The target was a MaoC family dehydratase from Actinomycetes.

Target sequence: MTPVPEPAGTRHLTLDTALAWAEVVDDRNPLHTDPEFAATTRFQRPIAHGSLLFALICDALQQGGAHHGDLTVRFRAPVPLGSTVALERDGAGVRLRCGDHRPVDVTWSPTPADPPSKEHSP

Starting nanobody, numbered sequentially along the chain: QVQLQESGGGLVQAGGSLRLSCAASGRTDGIFQMGWFRQAPGTEREFVAAIIWSSRRTYYADSVKGRFTISIDKAKNTVYLQMNSLKPEDTAVYYCAAAAQLSPNEFKLYWGQGTQVTVSS

Predicted starting complex, target first:
């Protein structure tokens, strides 16, 4: 098995997506899963789990052949459910875009000592 | 900062078994997922297995399903990979990985240094 060849394209994030993810990671915070609770907050709508967005970014890096390196993800703005996100190549890394916004800062620094890939050994 | 230390690699004949361990130390309270990847010479690193820390839900690459088992010991902050029915194709450096939430808005992926598994014919 090889890593997947290209970063995934777009993802439409729905309430069903959030409920399925909440079960997987055991995080049922109503901010992510309960539209009536979310309506009482400044966001007005449920927002995607940070861990879900992190997982999508990791998957996109792996699909693009990025296997080993330092990854840090910082969330600058929430991503409401109902949004469509795009995972795009950004040099050796990826970025996550939501419409014309970039709600997430992705810092990716590949490790130069990846022994089996090209450029070979240090 | 999280440090991951793999152990348990070695040389084994085809059909044999090995158990890998990966102990997490440092600021481990934010870890929500751990897993294993492997990389053979001349290939790209590939996913092997992952486990969700809280629910213990597991995921496996098709190539190892039914032969490998991932598990955790929460008291020791340790993830294990039990590898049975080993094949020469399983020969690789195995890397432990941990996903951690450092703050409400910051996530980080950590890697171990790897442990060599060699399966002879």
């Amino acid at each position: 098995m090889t890593p997947v060849p290209e970063p995934a394209g777009t993802r439409h994030l729905t309430l069903d997506t959030a409920l399925a993810w909440a079960e997987v990671v055991d995080d049922r915070n109503p901010l992510h899963t309960d539209p009536e609770f979310a309506a009482t907050t400044r966001f007005q709508r449920p927002i995607a789990h940070g861990s879900l967005l992190f997982a999508l970014i990791c998957d996109a890096l792996q699909q693009g052949g990025a296997h080993h390196g330092d990854l840090t993800v910082r969330f600058r703005a929430p991503v409401p459910l109902g949004s469509t996100v795009a995972l795009e190549r950004d040099g050796a890394g990826v970025r996550l875009r939501c419409g014309d916004h970039r709600p997430v800062d992705v810092t990716w620094s590949p490790t130069p000592a990846d022994p089996p890939s090209k450029e070979h050994s240090p | 900062q999280v440090q991951l230390q793999e152990s348990g690699g070695g040389l084994v004949q085809a059909g044999g078994s090995l158990r890998l361990s990966c102990a997490a130390s440092g600021r481990t309270d934010g870890i929500f997922q751990m897993g294993w990847f492997r990389q053979a010479p001349g290939t790209e690193r590939e996913f092997v297995a992952a486990i969700i820390w809280s629910s213990r839900r597991t995921y496996y690459a098709d190539s190892v399903k039914g032969r490998f088992t991932i598990s955790i010991d929460k008291a020791k902050n340790t993830v294990y990979l039990q590898m049975n029915s080993l094949k020469p194709e399983d020969t690789a450096v195995y890397y432990c990985a941990a996903a951690a939430q450092l703050s409400p808005n910051e996530f980080k992926l950590y890697w171990g240094q790897g442990t060599q598994v060699t399966v002879s014919s």

All structures and binding outcomes here were computed, and none was measured.

## Step 1: K108W

The K108W mutant, altered in CDR3, was predicted to bind much less avidly than the starting design, which remained the baseline. The lysine had hydrogen-bonded to target T72, whereas with tryptophan the nanobody could not be placed reliably. The bulky ring may have fitted poorly there.

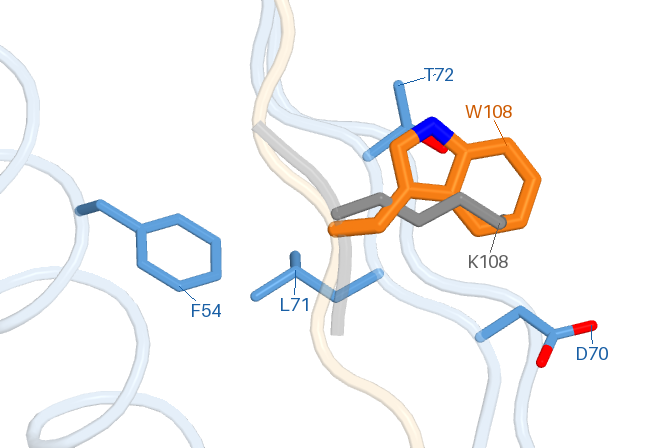
K108W near target F54, D70, L71 and T72, with the old side chain in gray, the new one in orange and target residues in blue. Here and below, any dashes link polar atoms that lie close in one sampled model; some don't hold up in repeat predictions, and the text doesn't count them.

## Step 2: I52F

For the I52F variant in CDR2, the predicted strength of binding grew, and it became the baseline. Isoleucine had rested against target V24 and V25. Phenylalanine kept both and also reached W21, probably covering more of this hydrophobic helical patch. As the pose shifted, binder S54 traded its hydrogen bond to the target V25 backbone for one to D26, and binder R57 formed a salt bridge with target E23.

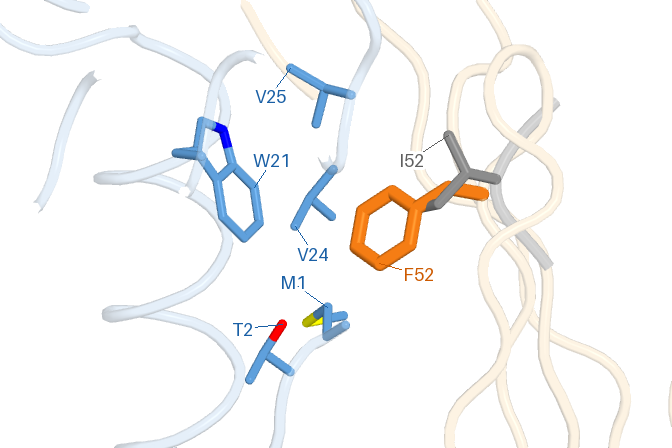
I52F beside target W21, V24 and V25.

## Step 3: L109T

Modelled binding improved after L109T in CDR3, and the change was carried forward. Leucine had lain against target L71 and paired with it backbone to backbone. Threonine preserved this, touched target F54 and added hydrogen bonds to the backbone of target G69 and L71. Its hydroxyl and methyl groups seemed to suit a strand edge where polar backbone adjoins hydrophobic side chains. The nanobody also moved, bringing its framework E44 against target H67.

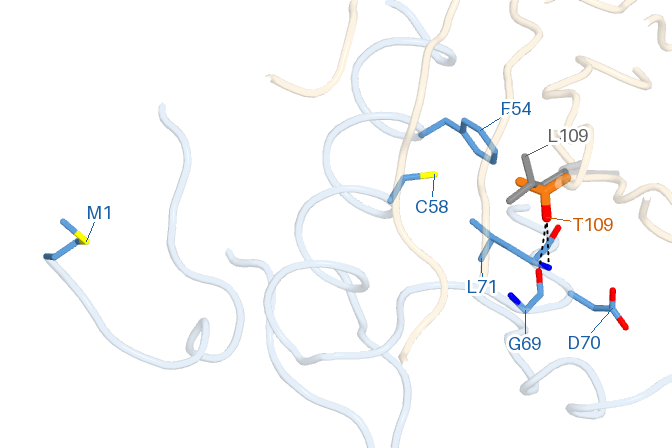
L109T among target F54, G69, D70 and L71.

## Step 4: F32I, F52Y, S55P and A99G

Together, F32I in CDR1, F52Y and S55P in CDR2, and A99G in CDR3 hurt predicted binding badly and were dropped. Binder F32 had leaned on target S51 and F54, and binder A99 on that same F54; their smaller replacements only grazed this surface. Binder Y52 retained the phenylalanine's partners, while P55 lay against target E23, V24 and D26 but lost the serine's hydrogen bond to the V24 backbone. Thinner packing around target F54 was a plausible cause, though no change was isolated.

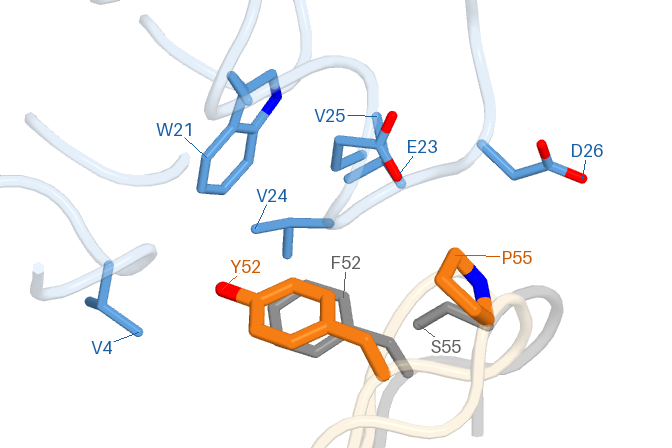
F52Y and S55P alongside target W21 and E23 to D26.

## Step 5: F32W, S54F, R57Q and A99G

The variant combining F32W, S54F, R57Q and A99G was expected to bind far less tightly than the baseline and was set aside. Beforehand, binder F32 and A99 had both met target F54, binder S54 had hydrogen-bonded to target D26, and binder R57 had rested on target V24. No dependable arrangement emerged afterwards, so the contacts could not show which change was responsible.

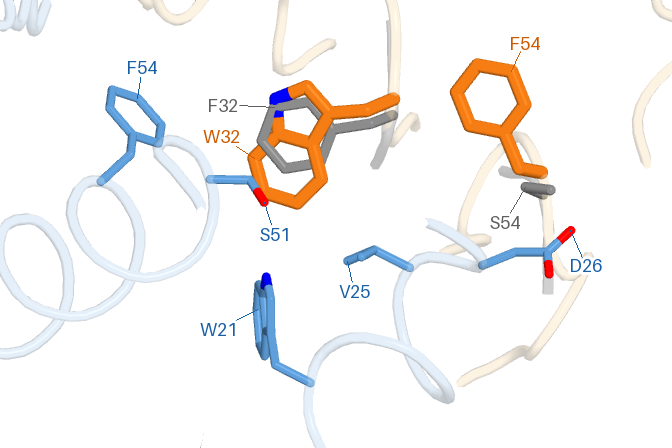
F32W and S54F with target W21, V25, D26, S51 and F54.

## Step 6: F52G, S55R, R57I and T109S

When introduced together, F52G, S55R, R57I and T109S severely impaired computed binding, so the baseline stood. In a shifted pose, binder G52 had no stable contact, and S109 kept only the backbone pairing with target L71. Binder R55 exchanged the serine's hydrogen bond for salt bridges to target E23 and D26, while I57 stayed on target V24. The new charge pairs apparently could not offset the losses, although blame could not be divided among the changes.

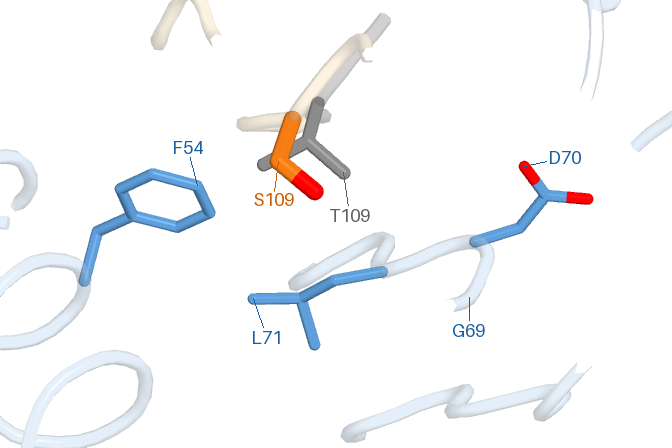
T109S next to target F54, G69, D70 and L71.

## Step 7: S54R

The S54R mutant in CDR2 was predicted to bind about as the baseline did and was not adopted at this step. Serine had already touched and hydrogen-bonded to target D26. With a shift in pose, arginine lay against the same residue, bonded to its backbone and formed a salt bridge with it. The cost of desolvating and ordering a long charged side chain may have cancelled that gain.

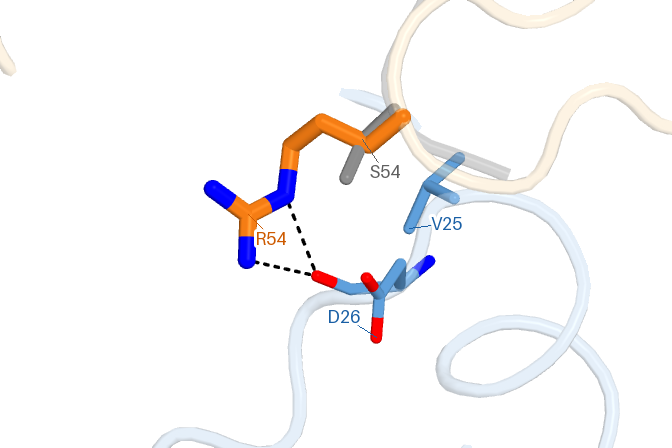
S54R beside target V25 and D26.

## Step 8: A99M

For the A99M variant in CDR3, the modelled strength of binding persisted, leaving the baseline unchanged. Methionine maintained alanine's contact with target F54 and extended to target C58. The site seemed to have room for a longer hydrophobic side chain without rewarding the extra reach.

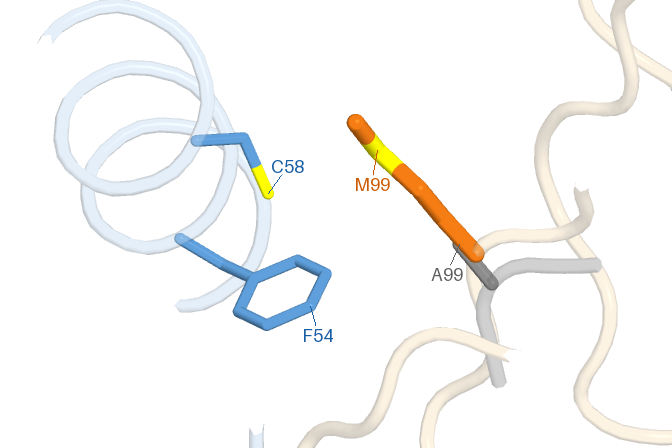
A99M near target F54 and C58.

## Step 9: F52L

Predicted binding deteriorated sharply after F52L, and phenylalanine was retained. Leucine still met target V24 and V25 but no longer reached W21. The pose also moved, loosening binder F32 from target S51 and binder S54 from target D26. Hydrophobicity alone appeared insufficient at this CDR2 position, where the ring's reach may also have helped seat neighbouring residues.

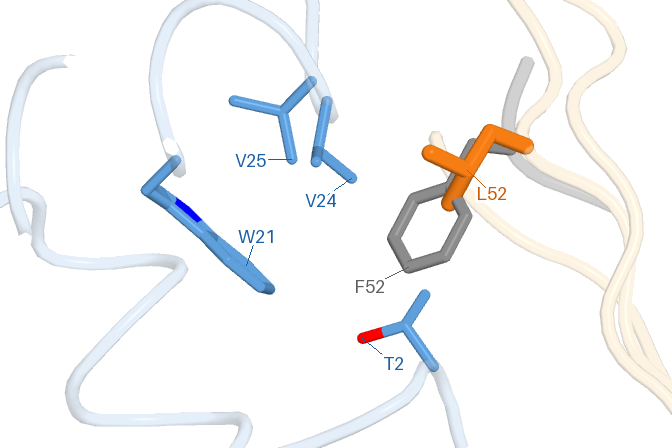
F52L with target W21, V24 and V25.

## Step 10: F107S

The F107S change in CDR3 greatly hurt computed binding and was discarded. Phenylalanine had nestled among target G50, S51, F54 and F75 while its backbone paired with target V73. With serine, the binding position became uncertain. A small polar side chain probably left this largely hydrophobic site between helix and strand unfilled.

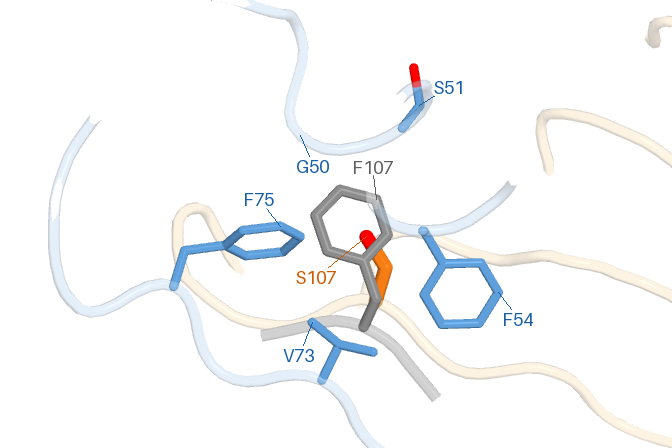
F107S amid target G50, S51, F54, V73 and F75.

## Step 11: F52A

The F52A variant was expected to bind far less tightly than the baseline, which again stood. Where phenylalanine had spanned target W21, V24 and V25, alanine merely brushed V24. Together with the isoleucine and leucine results, this suggested that the patch called for a large aromatic surface.

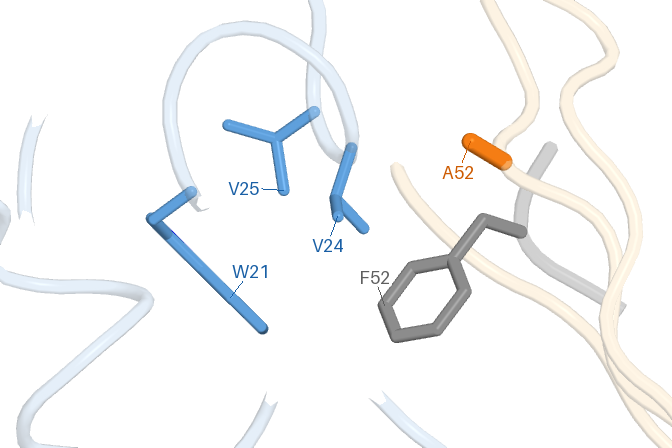
F52A near target W21, V24 and V25.

## Step 12: S54R, A99V, E106I and F107M

Introduced as a set, S54R in CDR2 and A99V, E106I and F107M in CDR3 improved predicted binding, and all entered the baseline. Binder R54 lay against target D26 and bonded to its backbone, and V99 kept the contact with target F54. Binder I106 stayed against target R74 but gave up glutamate's salt bridge to it and the contact with target T72. Binder M107 lost target G50 yet held S51, F54, F75 and the backbone pairing with V73.

Elsewhere, binder F32 and S55 settled onto target V25, while F32 left target F54 and binder N105 lost its packing against target F75. These exchanges did not clearly explain the gain, and no single change could be credited; S54R alone had been neutral.

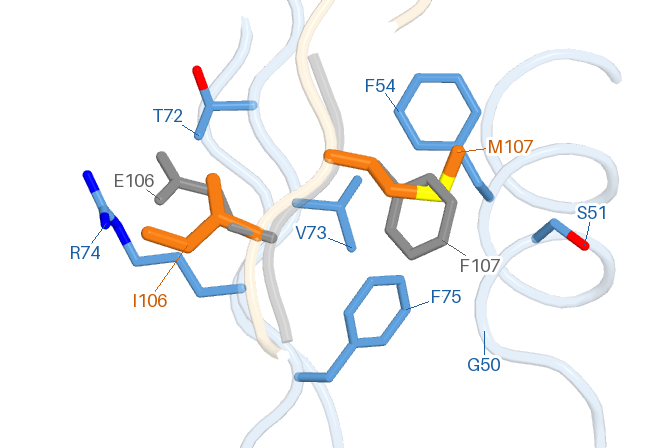
F107M and E106I with target S51, F54 and T72 to F75.

## Step 13: F32L, S55V, P104Q and K108Y

The mutant carrying F32L, S55V, P104Q and K108Y was predicted to bind much less avidly than the new baseline and was not kept. Binder F32 had contacted target V25 and S51, and S55 had bonded to the target V24 backbone. In CDR3, P104 and K108 had only skimmed the target. The variant yielded no trustworthy pose. An aromatic residue at binder position 108 echoed step 1, but the other changes could equally have contributed.

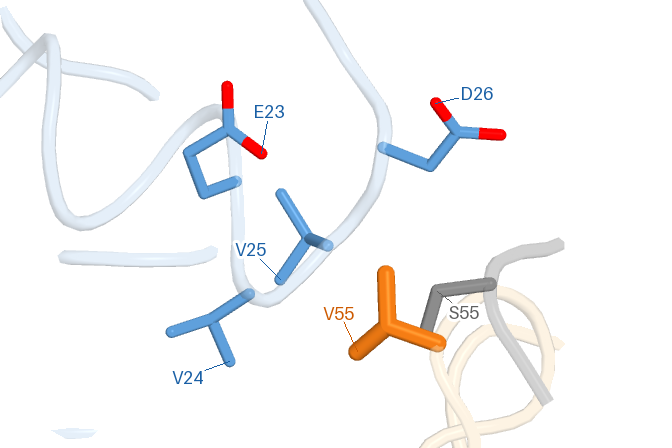
S55V beside target E23, V24, V25 and D26.

## Step 14: S55L

For the S55L variant in CDR2, the computed strength of binding shrank, so serine stayed. It had hydrogen-bonded to the backbone of target V24 and touched V25, whereas leucine rested only on target D26. Losing the hydroxyl and setting a nonpolar group beside an acidic residue probably made a poor trade.

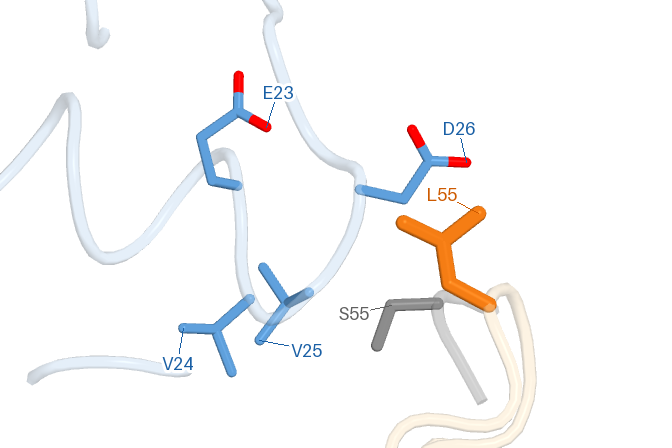
S55L near target E23, V24, V25 and D26.

## Step 15: R57H

Modelled binding remained comparable after R57H in CDR2, and the baseline kept arginine. That residue had formed a salt bridge with target E23 and leaned on V24. Histidine touched both and hydrogen-bonded to the V24 backbone. Either the new bond compensated or the salt bridge had contributed little.

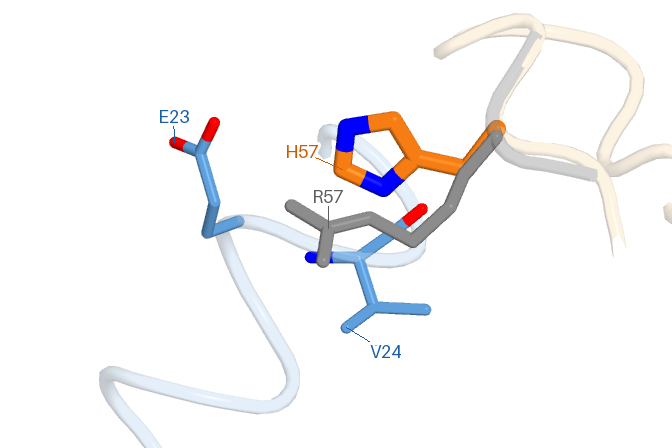
R57H next to target E23 and V24.

## Step 16: I106L

The I106L change in CDR3 was roughly neutral for predicted binding and was not carried forward. Isoleucine had lain against target R74, while leucine made only glancing contact along target T72 to F75, and binder K108 came to rest on T72. Close packing at binder position 106 therefore seemed dispensable, or easily compensated.

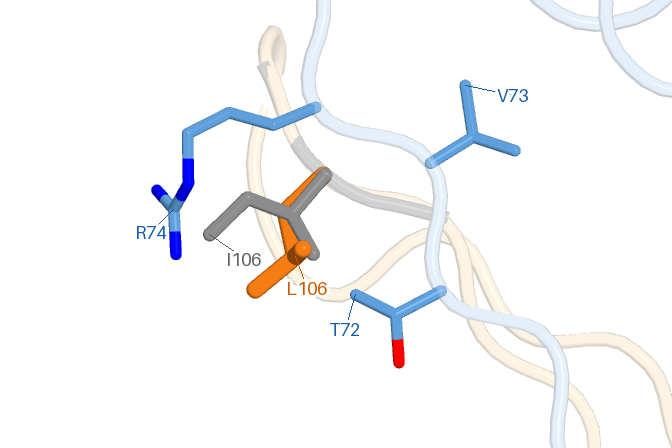
I106L alongside target T72, V73 and R74.

## The resulting design and what the predictions favored

The best design came from step 12 and carried I52F, S54R, A99V, E106I, F107M and L109T. It was predicted to bind far better than the starting nanobody, with a confidently modelled interface.

Final sequence: QVQLQESGGGLVQAGGSLRLSCAASGRTDGIFQMGWFRQAPGTEREFVAAIFWRSRRTYYADSVKGRFTISIDKAKNTVYLQMNSLKPEDTAVYYCAAVAQLSPNIMKTYWGQGTQVTVSS

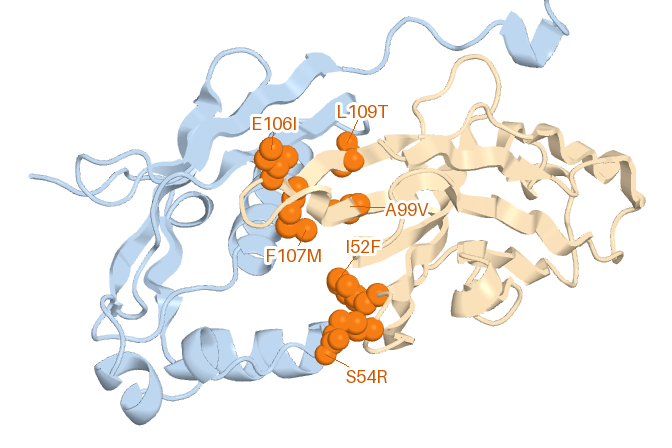
The whole final complex, with the target in pale blue, the binder in pale orange and side chains that differ from the start as orange spheres.

The predictions favored a CDR3 running along the target's strand, with binder N105, M107 and T109 pairing backbone to backbone with target F75, V73 and L71, respectively. Binder position 107 suited a large hydrophobic side chain, phenylalanine or methionine, and position 109 suited threonine, which combined packing with hydrogen bonds. Nearby, the binder's framework residues E44, R45 and W111 engaged target H67 to G69.

In CDR2, the predictions favored phenylalanine at 52 to span target W21, V24 and V25, and serine at 55 to bond to the V24 backbone. Other binder positions allowed more latitude: serine or arginine at 54, arginine or histidine at 57, alanine, methionine or valine at 99, and isoleucine or leucine at 106. Added salt bridges brought no dependable benefit.

The changes to avoid in the binder were smaller aliphatic residues at 52, leucine at 55, serine at 107 and tryptophan at 108. Replacing F32, or placing glycine at 99 or tyrosine at 108, also warranted caution, though these appeared only in combinations predicted to bind far worse and were never tested alone.